Student: One glutamate on the target, an HTH GntR-type domain-containing protein, sits where this nanobody's framework meets CDR3.

Target sequence: MSWTFDNKKPIYLQIMEKIKLQIVSHTLEPNQQLPTVRELASEAGVNPNTIQRALSDLEREGFVYSKRTTGRFVTKDKELIAQSRKQLSEEELEHFVSSMTHFGYEKEELPGVVSDYIKGV

Starting nanobody: QVQLVESGGGLVQPGGSLRLSCAASGSIVSFYYMGWYRQAPGEQRESVASMTKLGTTFYADSVKGRFTISRDNAKNTVALQMNSLKPEDTAVYYCHAFRSYGDDYGTYWGQGTQVTVSS

The predicted pose of the binder on its target:
């Protein structure tokens, strides 16, 4: 897996968001063991300290938990995962609406545009 | 720099009520979500309630029907109304928010306010 970062946002926050996306998409399943700090740093092409900060903050938010000598795991809390999916989806919708209105679409046109796209071209 | 400041914690008897408030520097309409977490001694911090920018609410099962999250754009605050309090609700309560805009992009936590439910 390769990772791409926006240079205008802190890298550790983008790592947190990317891991949350893996959790909400079930690429990382509830209670699944996470890759090690070293493995994540290698995959992301970042300093291990940046991964450590992202994982610590994810643990503080409840998305990750630690088992004593075993490592870090995806939360078992399916309600938190569902909440995160909703929050991330609203962010994507905001960006979509902003982009489309800049292209000159009226907001009331957008449901039809999305429906037509989903049905195929 | 975004700061979140909680208030309204305290000691209350079982069955009682408290209202927590979180004041945010800057406008709260720029946050994708705001919410409340809690942490009891020796336990992992847990999400209690949150509200998205669009007003969708979420509650932990343990507090549904007893707690209500609300926001006041004029006062730039988010509140948690806590009714029918139980000893199990004893914890430090933290305001939590995510800002998606400008130089203040990031996740933010308040310092916490203690809630103690004891007879």
């Amino acid at each position: 897996m390769s990772w791409t970062f926006d240079n205008k946002k802190p890298i550790y926050l983008q790592i947190m968001e990317k891991i949350k996306l893996q959790i909400v998409s079930h690429t990382l399943e509830p209670n699944q063991q996470l890759p090690t700090v070293r493995e994540l740093a290698s995959e992301a092409g970042v300093n291990p300290n940046t991964i450590q900060r992202a994982l610590s903050d994810l643990e503080r938010e409840g998305f990750v938990y630690s088992k004593r000598t075993t490592g870090r795991f995806v939360t078992k809390d399916k309600e938190l995962i569902a909440q995160s999916r909703k929050q991330l989806s609203e962010e994507e919708l905001e960006h979509f609406v902003s982009s489309m209105t800049h292209f000159g679409y009226e907001k009331e046109e957008l449901p039809g545009v999305v429906s037509d796209y989903i049905k195929g071209v | 720099q975004v700061q979140l400041v909680e208030s309204g914690g305290g000691l209350v008897q079982p069955g009682g009520s408290l209202r927590l408030s979180c004041a945010a520097s800057g406008s709260i309409v720029s946050f994708y979500y705001m919410g409340w977490y809690r942490q009891a001694p020796g336990e992992q911090r847990e999400s209690v309630a949150s509200m998205t920018k669009l007003g969708t609410t979420f509650y932990a099962d343990s507090v549904k029907g007893r707690f209500t999250i609300s926001r006041d754009n004029a006062k730039n605050t988010v509140a948690l109304q806590m009714n029918s309090l139980k000893p199990e609700d004893t914890a430090v309560y933290y305001c939590h928010a995510f800002r998606s805009y400008g130089d203040d992009y990031g996740t933010y936590w308040g310092q916490g306010t203690q809630v103690t439910v004891s007879s």

Which residue is it?

Tutor: Glu61, numbering each chain sequentially rather than by an antibody scheme. Binder Tyr37, His96, Thr107 and Trp109 surround it, while CDR2 lies along the target helix bearing Gln83, Gln87 and Glu90. All structures here are modeled, so every binding effect is a prediction. The starting design is our first reference.

Student: What do Y33L in CDR1 and T107Y in CDR3 do?

Tutor: They are predicted to destabilize the complex greatly. In the reference, Tyr33 rests against target Gln87 and Thr107 hydrogen-bonds to target Glu61. The candidate has no reliable pose, so its new contacts are unknown.

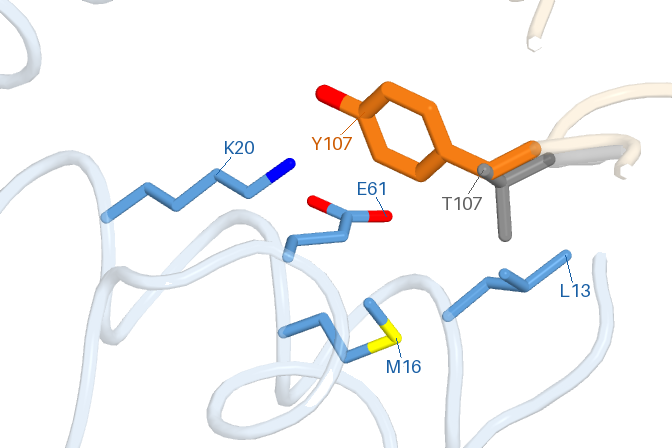
T107Y overlaid on the reference pose near Leu13, Met16, Lys20 and Glu61, with the old side chain gray, the new orange and target residues blue. Only one of the repeated predictions is pictured each time, with dashes for its possible hydrogen bonds; a bond that most other predictions lack is treated as absent in the text.

Student: And Y33L with T107N?

Tutor: That is predicted to be very harmful. Asparagine could in principle replace threonine's hydrogen bond, but no dependable arrangement emerges.

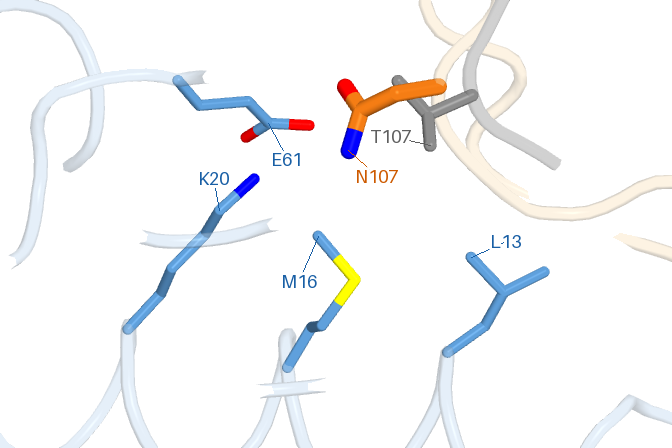
T107N overlaid on the reference pose near target Met16, Lys20 and Glu61.

Student: What about Y32F, F58Y and T107Y?

Tutor: A large destabilization is predicted. Tyr32, against target Glu91, loses a hydroxyl, and Phe58, against target Glu79 and Gln83, gains one. With the pose uncertain, no single substitution can be blamed.

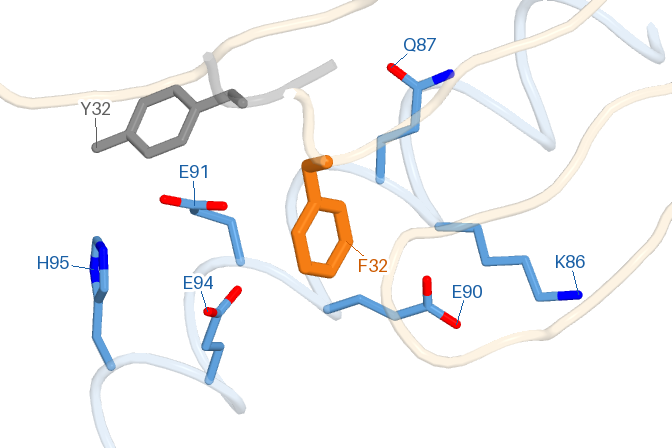
Y32F near target Gln87, Glu90 and Glu91.

Student: How do T56R, H96Y and T107Y fare?

Tutor: They are predicted to do great harm. Thr56 lies against target Lys86, which might repel arginine, and both His96 and Thr107 hydrogen-bond to target Glu61. The candidate's placement is too uncertain to show what replaces these contacts.

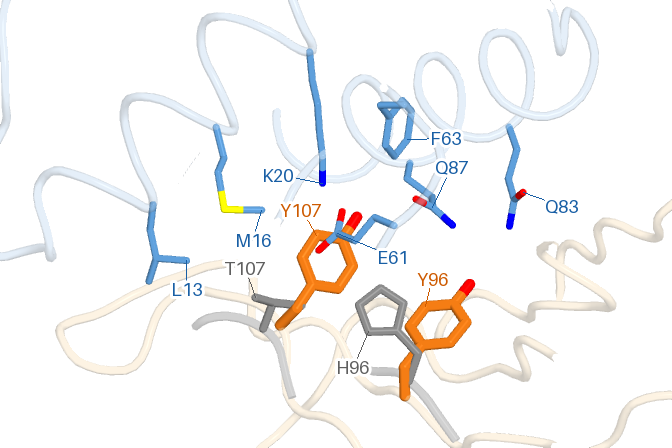
T107Y and H96Y overlaid on the reference pose near target Lys20, Glu61 and Phe63.

Student: What of K53L and T56S in CDR2?

Tutor: The pair is predicted to stabilize the complex and becomes the reference. Lys53's salt bridge to target Glu94 goes, but Leu53 nestles against target Glu90 and Glu91, its backbone hydrogen-bonding to Gln87 and Glu90. Position 56 trades contact with target Lys86 for a backbone hydrogen bond to Gln83. A closer-fitting loop may outweigh the lost charge pair.

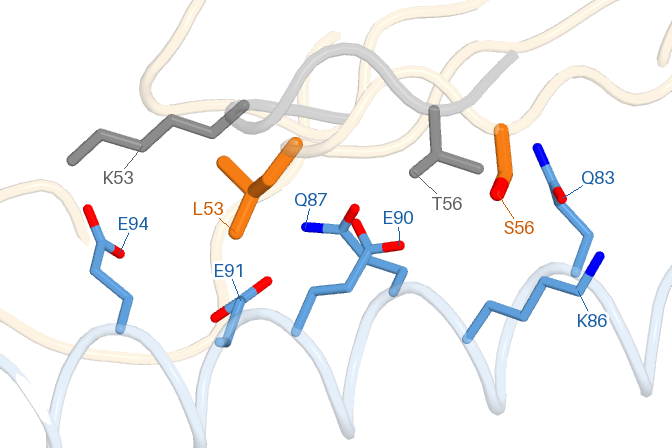
K53L and T56S near target Gln83, Gln87, Glu90 and Glu91.

Student: And Y33L with F58Y?

Tutor: These are predicted to be helpful, and both carry forward. Leu33 keeps tyrosine's contacts with target Gln83 and Gln87. Tyr58 retains target Glu79 and Gln83, reaches Leu80 and hydrogen-bonds to Asp77, a natural partner for a hydroxyl. That may offset hydrogen bonds lost by binder Tyr101 and Tyr105, though neither substitution is isolated.

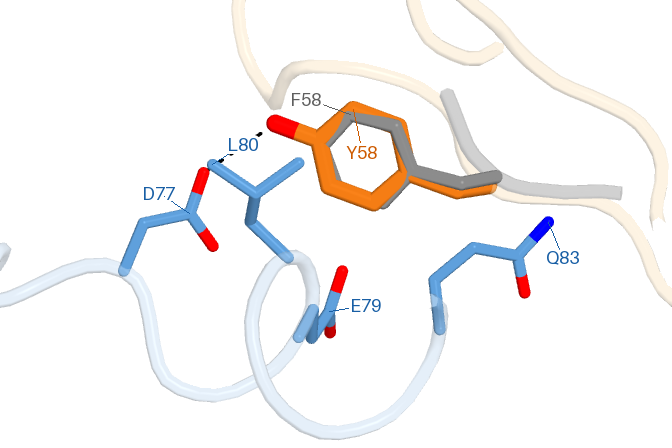
F58Y near target Asp77, Glu79, Leu80 and Gln83.

Student: What happens with T57I and T107Y?

Tutor: The prediction is strong destabilization. Thr57 only grazes target Gln83, while Thr107 bonds to target Glu61. The candidate finds no trustworthy pose, and the contacts don't say why.

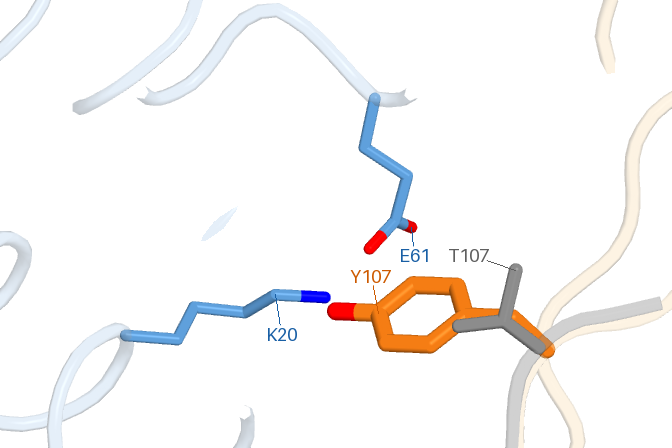
T107Y overlaid on the reference pose near target Lys20 and Glu61.

Student: S50M and T57S?

Tutor: They are predicted to be very harmful. Ser50 hydrogen-bonds to target Gln83 through both backbone and side chain. Methionine is larger and lacks the hydroxyl, a plausible cause, although the binder's placement is unresolved.

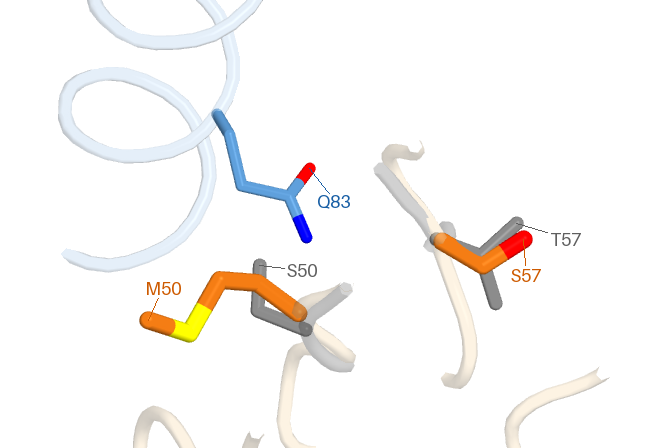
S50M and T57S overlaid on the reference pose near target Gln83.

Student: How about M51H with R99K?

Tutor: The complex is predicted to be much less stable. Met51 merely brushes target Gln83, and Arg99 forms a salt bridge with target Glu94. Lysine keeps the charge, yet no reliable pose results, so the cause is unclear.

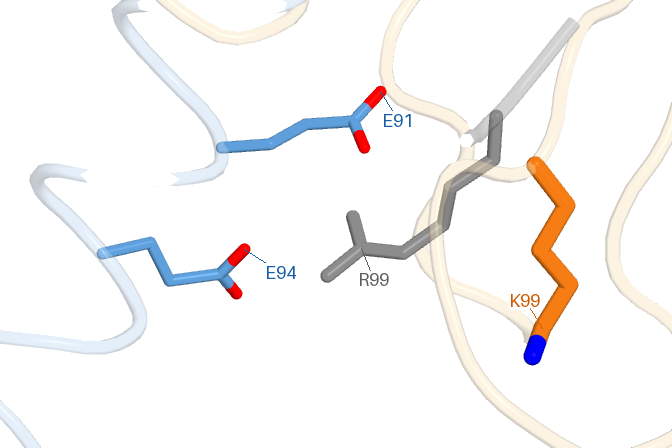
R99K overlaid on the reference pose near target Glu91 and Glu94.

Student: And Y59F with T107N?

Tutor: Severe harm is predicted, again without a dependable pose. Tyr59 scarcely meets target Glu79, whereas Thr107 bonds to Glu61. Both candidates with Asn107 fare badly, though each carries another substitution.

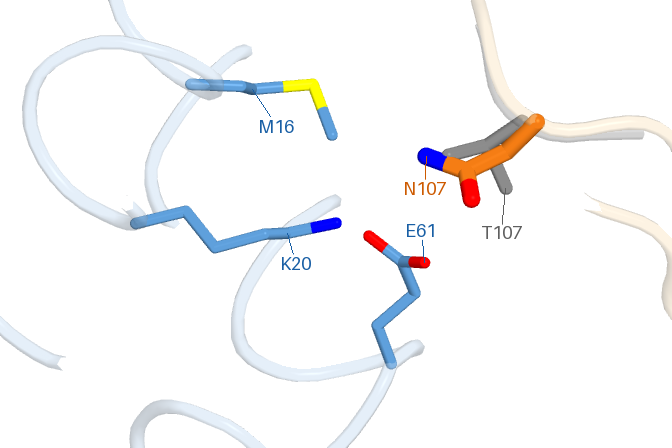
T107N overlaid on the reference pose near target Met16, Lys20 and Glu61.

Student: What do I28T, Y32F and T107Y give?

Tutor: Together they are predicted to stabilize the complex, giving a new reference. Position 28 stays without a steady contact, and position 32 still just skims target Gln87. Tyr107 gives up threonine's hydrogen bond to target Glu61 but lies against Leu13, Met16 and Glu61 and hydrogen-bonds to Lys20. Its ring suits those nonpolar neighbors, and its hydroxyl suits the lysine. Binder Gln44 gains a bond to target Glu59, while Arg99 loses its salt bridge. Since earlier Tyr107 candidates fare badly, any benefit appears to depend on the accompanying residues.

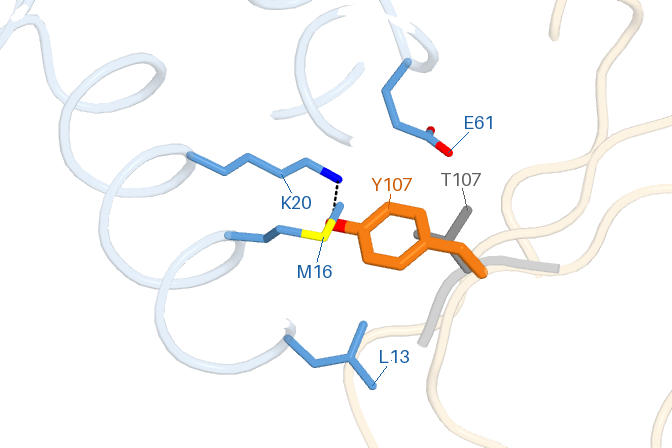
T107Y near target Leu13, Met16, Lys20 and Glu61.

Student: What about Y101V and Y105H in CDR3?

Tutor: They are predicted to be harmful. Val101 makes a backbone hydrogen bond to target Glu91 but loses tyrosine's contact with His95, while His105 still meets target Lys9. The smaller side chains may cover too little surface.

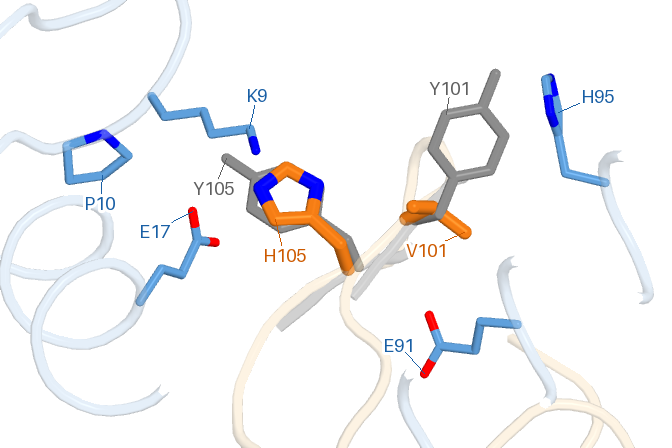
Y101V and Y105H near target Lys9, Glu91 and His95.

Student: L33F and S50H?

Tutor: These are predicted to destabilize the complex sharply. Phe33 adds target Ser84 to leucine's contacts, but His50 loses serine's hydrogen bonds to target Gln83, and binder Phe98 leaves target Gln87. As with methionine, position 50 may lack room.

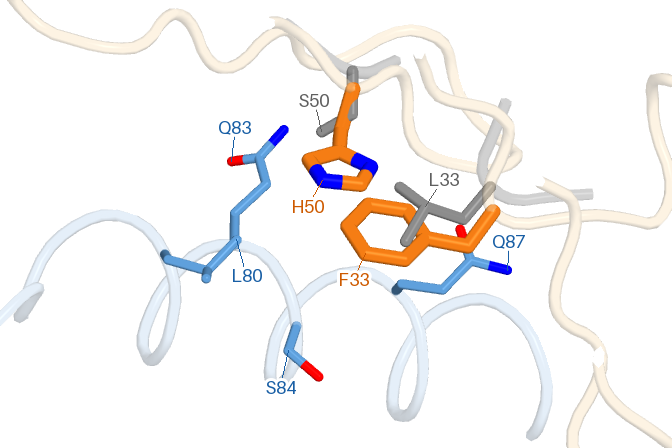
L33F and S50H near target Leu80, Gln83, Ser84 and Gln87.

Student: How do L33E, S100F and Y107W compare?

Tutor: They are predicted to be highly harmful. Glu33 largely withdraws from target Gln83 and Gln87. Phe100 touches target Lys20, Ser84 and Leu88 but forfeits serine's hydrogen bonds to Glu91. Trp107 keeps only slight contact with target Glu61, so a bigger ring does not guarantee better packing.

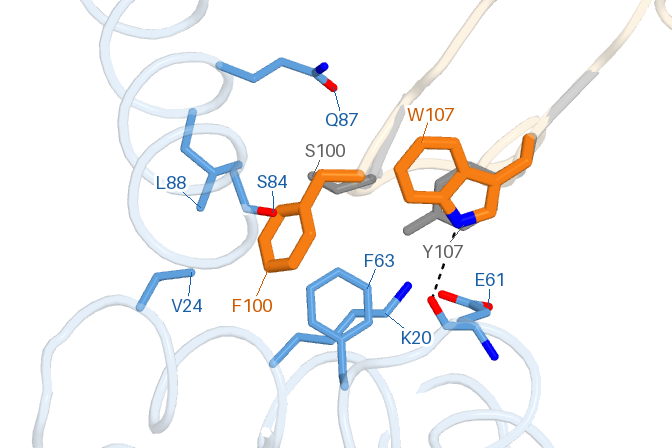
Y107W and S100F, with the reference binder overlaid on the new pose, near target Lys20, Glu61, Ser84 and Leu88.

Student: And Y59W, Y101W and Y107A?

Tutor: Destabilization is predicted. Trp59 remains marginal to target Glu79. Trp101 extends from target His95 to Glu94 and Glu91, hydrogen-bonding with the latter, and Arg99 regains its salt bridge. Ala107, however, loses target Leu13, Met16 and Lys20, which probably outweighs those gains.

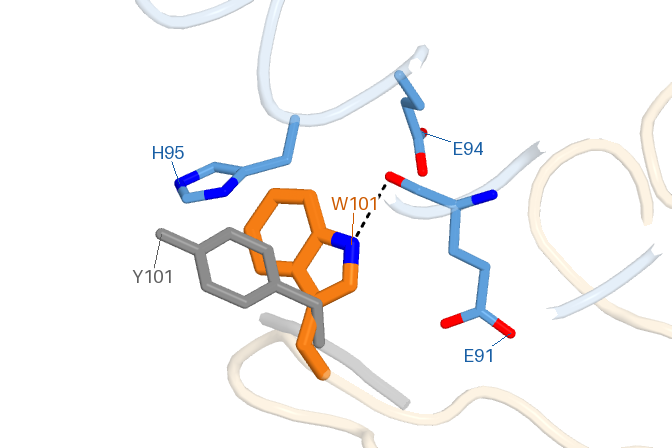
Y101W near target Glu91, Glu94 and His95.

Student: What of M51N, T52N and S100H?

Tutor: The set is predicted to be very harmful. Position 51 stays peripheral. Asn52 bonds to target Gln83 but loses threonine's hydrogen bond to Glu90, and binder Ser50 and Leu53 each lose a backbone bond. His100 reaches target Glu17 and Leu88 but drops serine's side-chain bond to Glu91. The new contacts apparently cannot make up for a loosened CDR2.

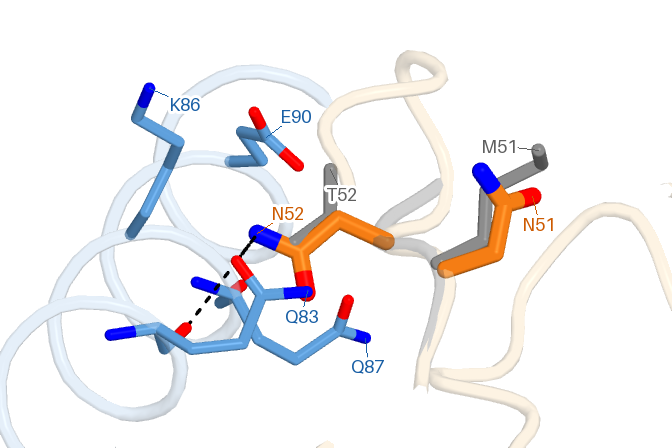
T52N and M51N near target Gln83, Lys86, Gln87 and Glu90.

Student: Which design is best overall?

Tutor: The one carrying I28T, Y32F, Y33L, K53L, T56S, F58Y and T107Y. It is predicted to stabilize the complex greatly relative to the start, with a confidently modeled interface.

Final sequence: QVQLVESGGGLVQPGGSLRLSCAASGSTVSFFLMGWYRQAPGEQRESVASMTLLGSTYYADSVKGRFTISRDNAKNTVALQMNSLKPEDTAVYYCHAFRSYGDDYGYYWGQGTQVTVSS

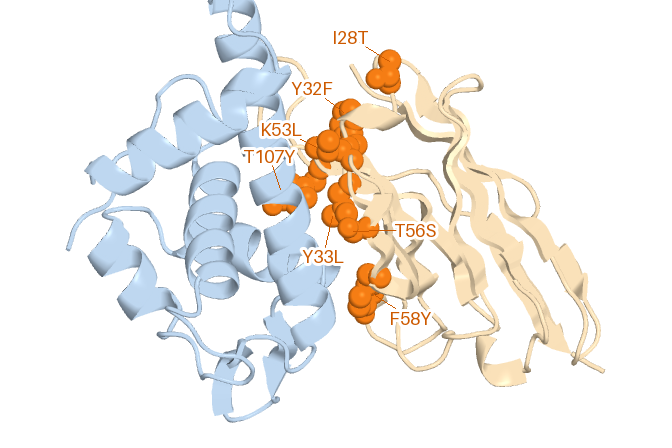
The whole final complex, with the target pale blue, the binder pale orange and side chains that differ from the start as orange spheres.

Student: So what does this target want?

Tutor: Along the target helix from Gln83 to Glu91, the predictions favor small hydroxyl-bearing binder residues, Ser50, Thr52, Ser56 and Ser100, with leucines at 33 and 53 and Phe98 supplying packing. They favor Tyr58 beside target Asp77 and, in this background, Tyr107 against target Leu13, Met16 and Lys20. Binder Tyr37 and His96 hold target Glu61, and an aromatic at 101 covers target His95. They disfavor candidates with bulk at 50 or 100, glutamate at 33, asparagine at 52, or asparagine, alanine or tryptophan at 107. Because the substitutions come in groups, these preferences remain inferences.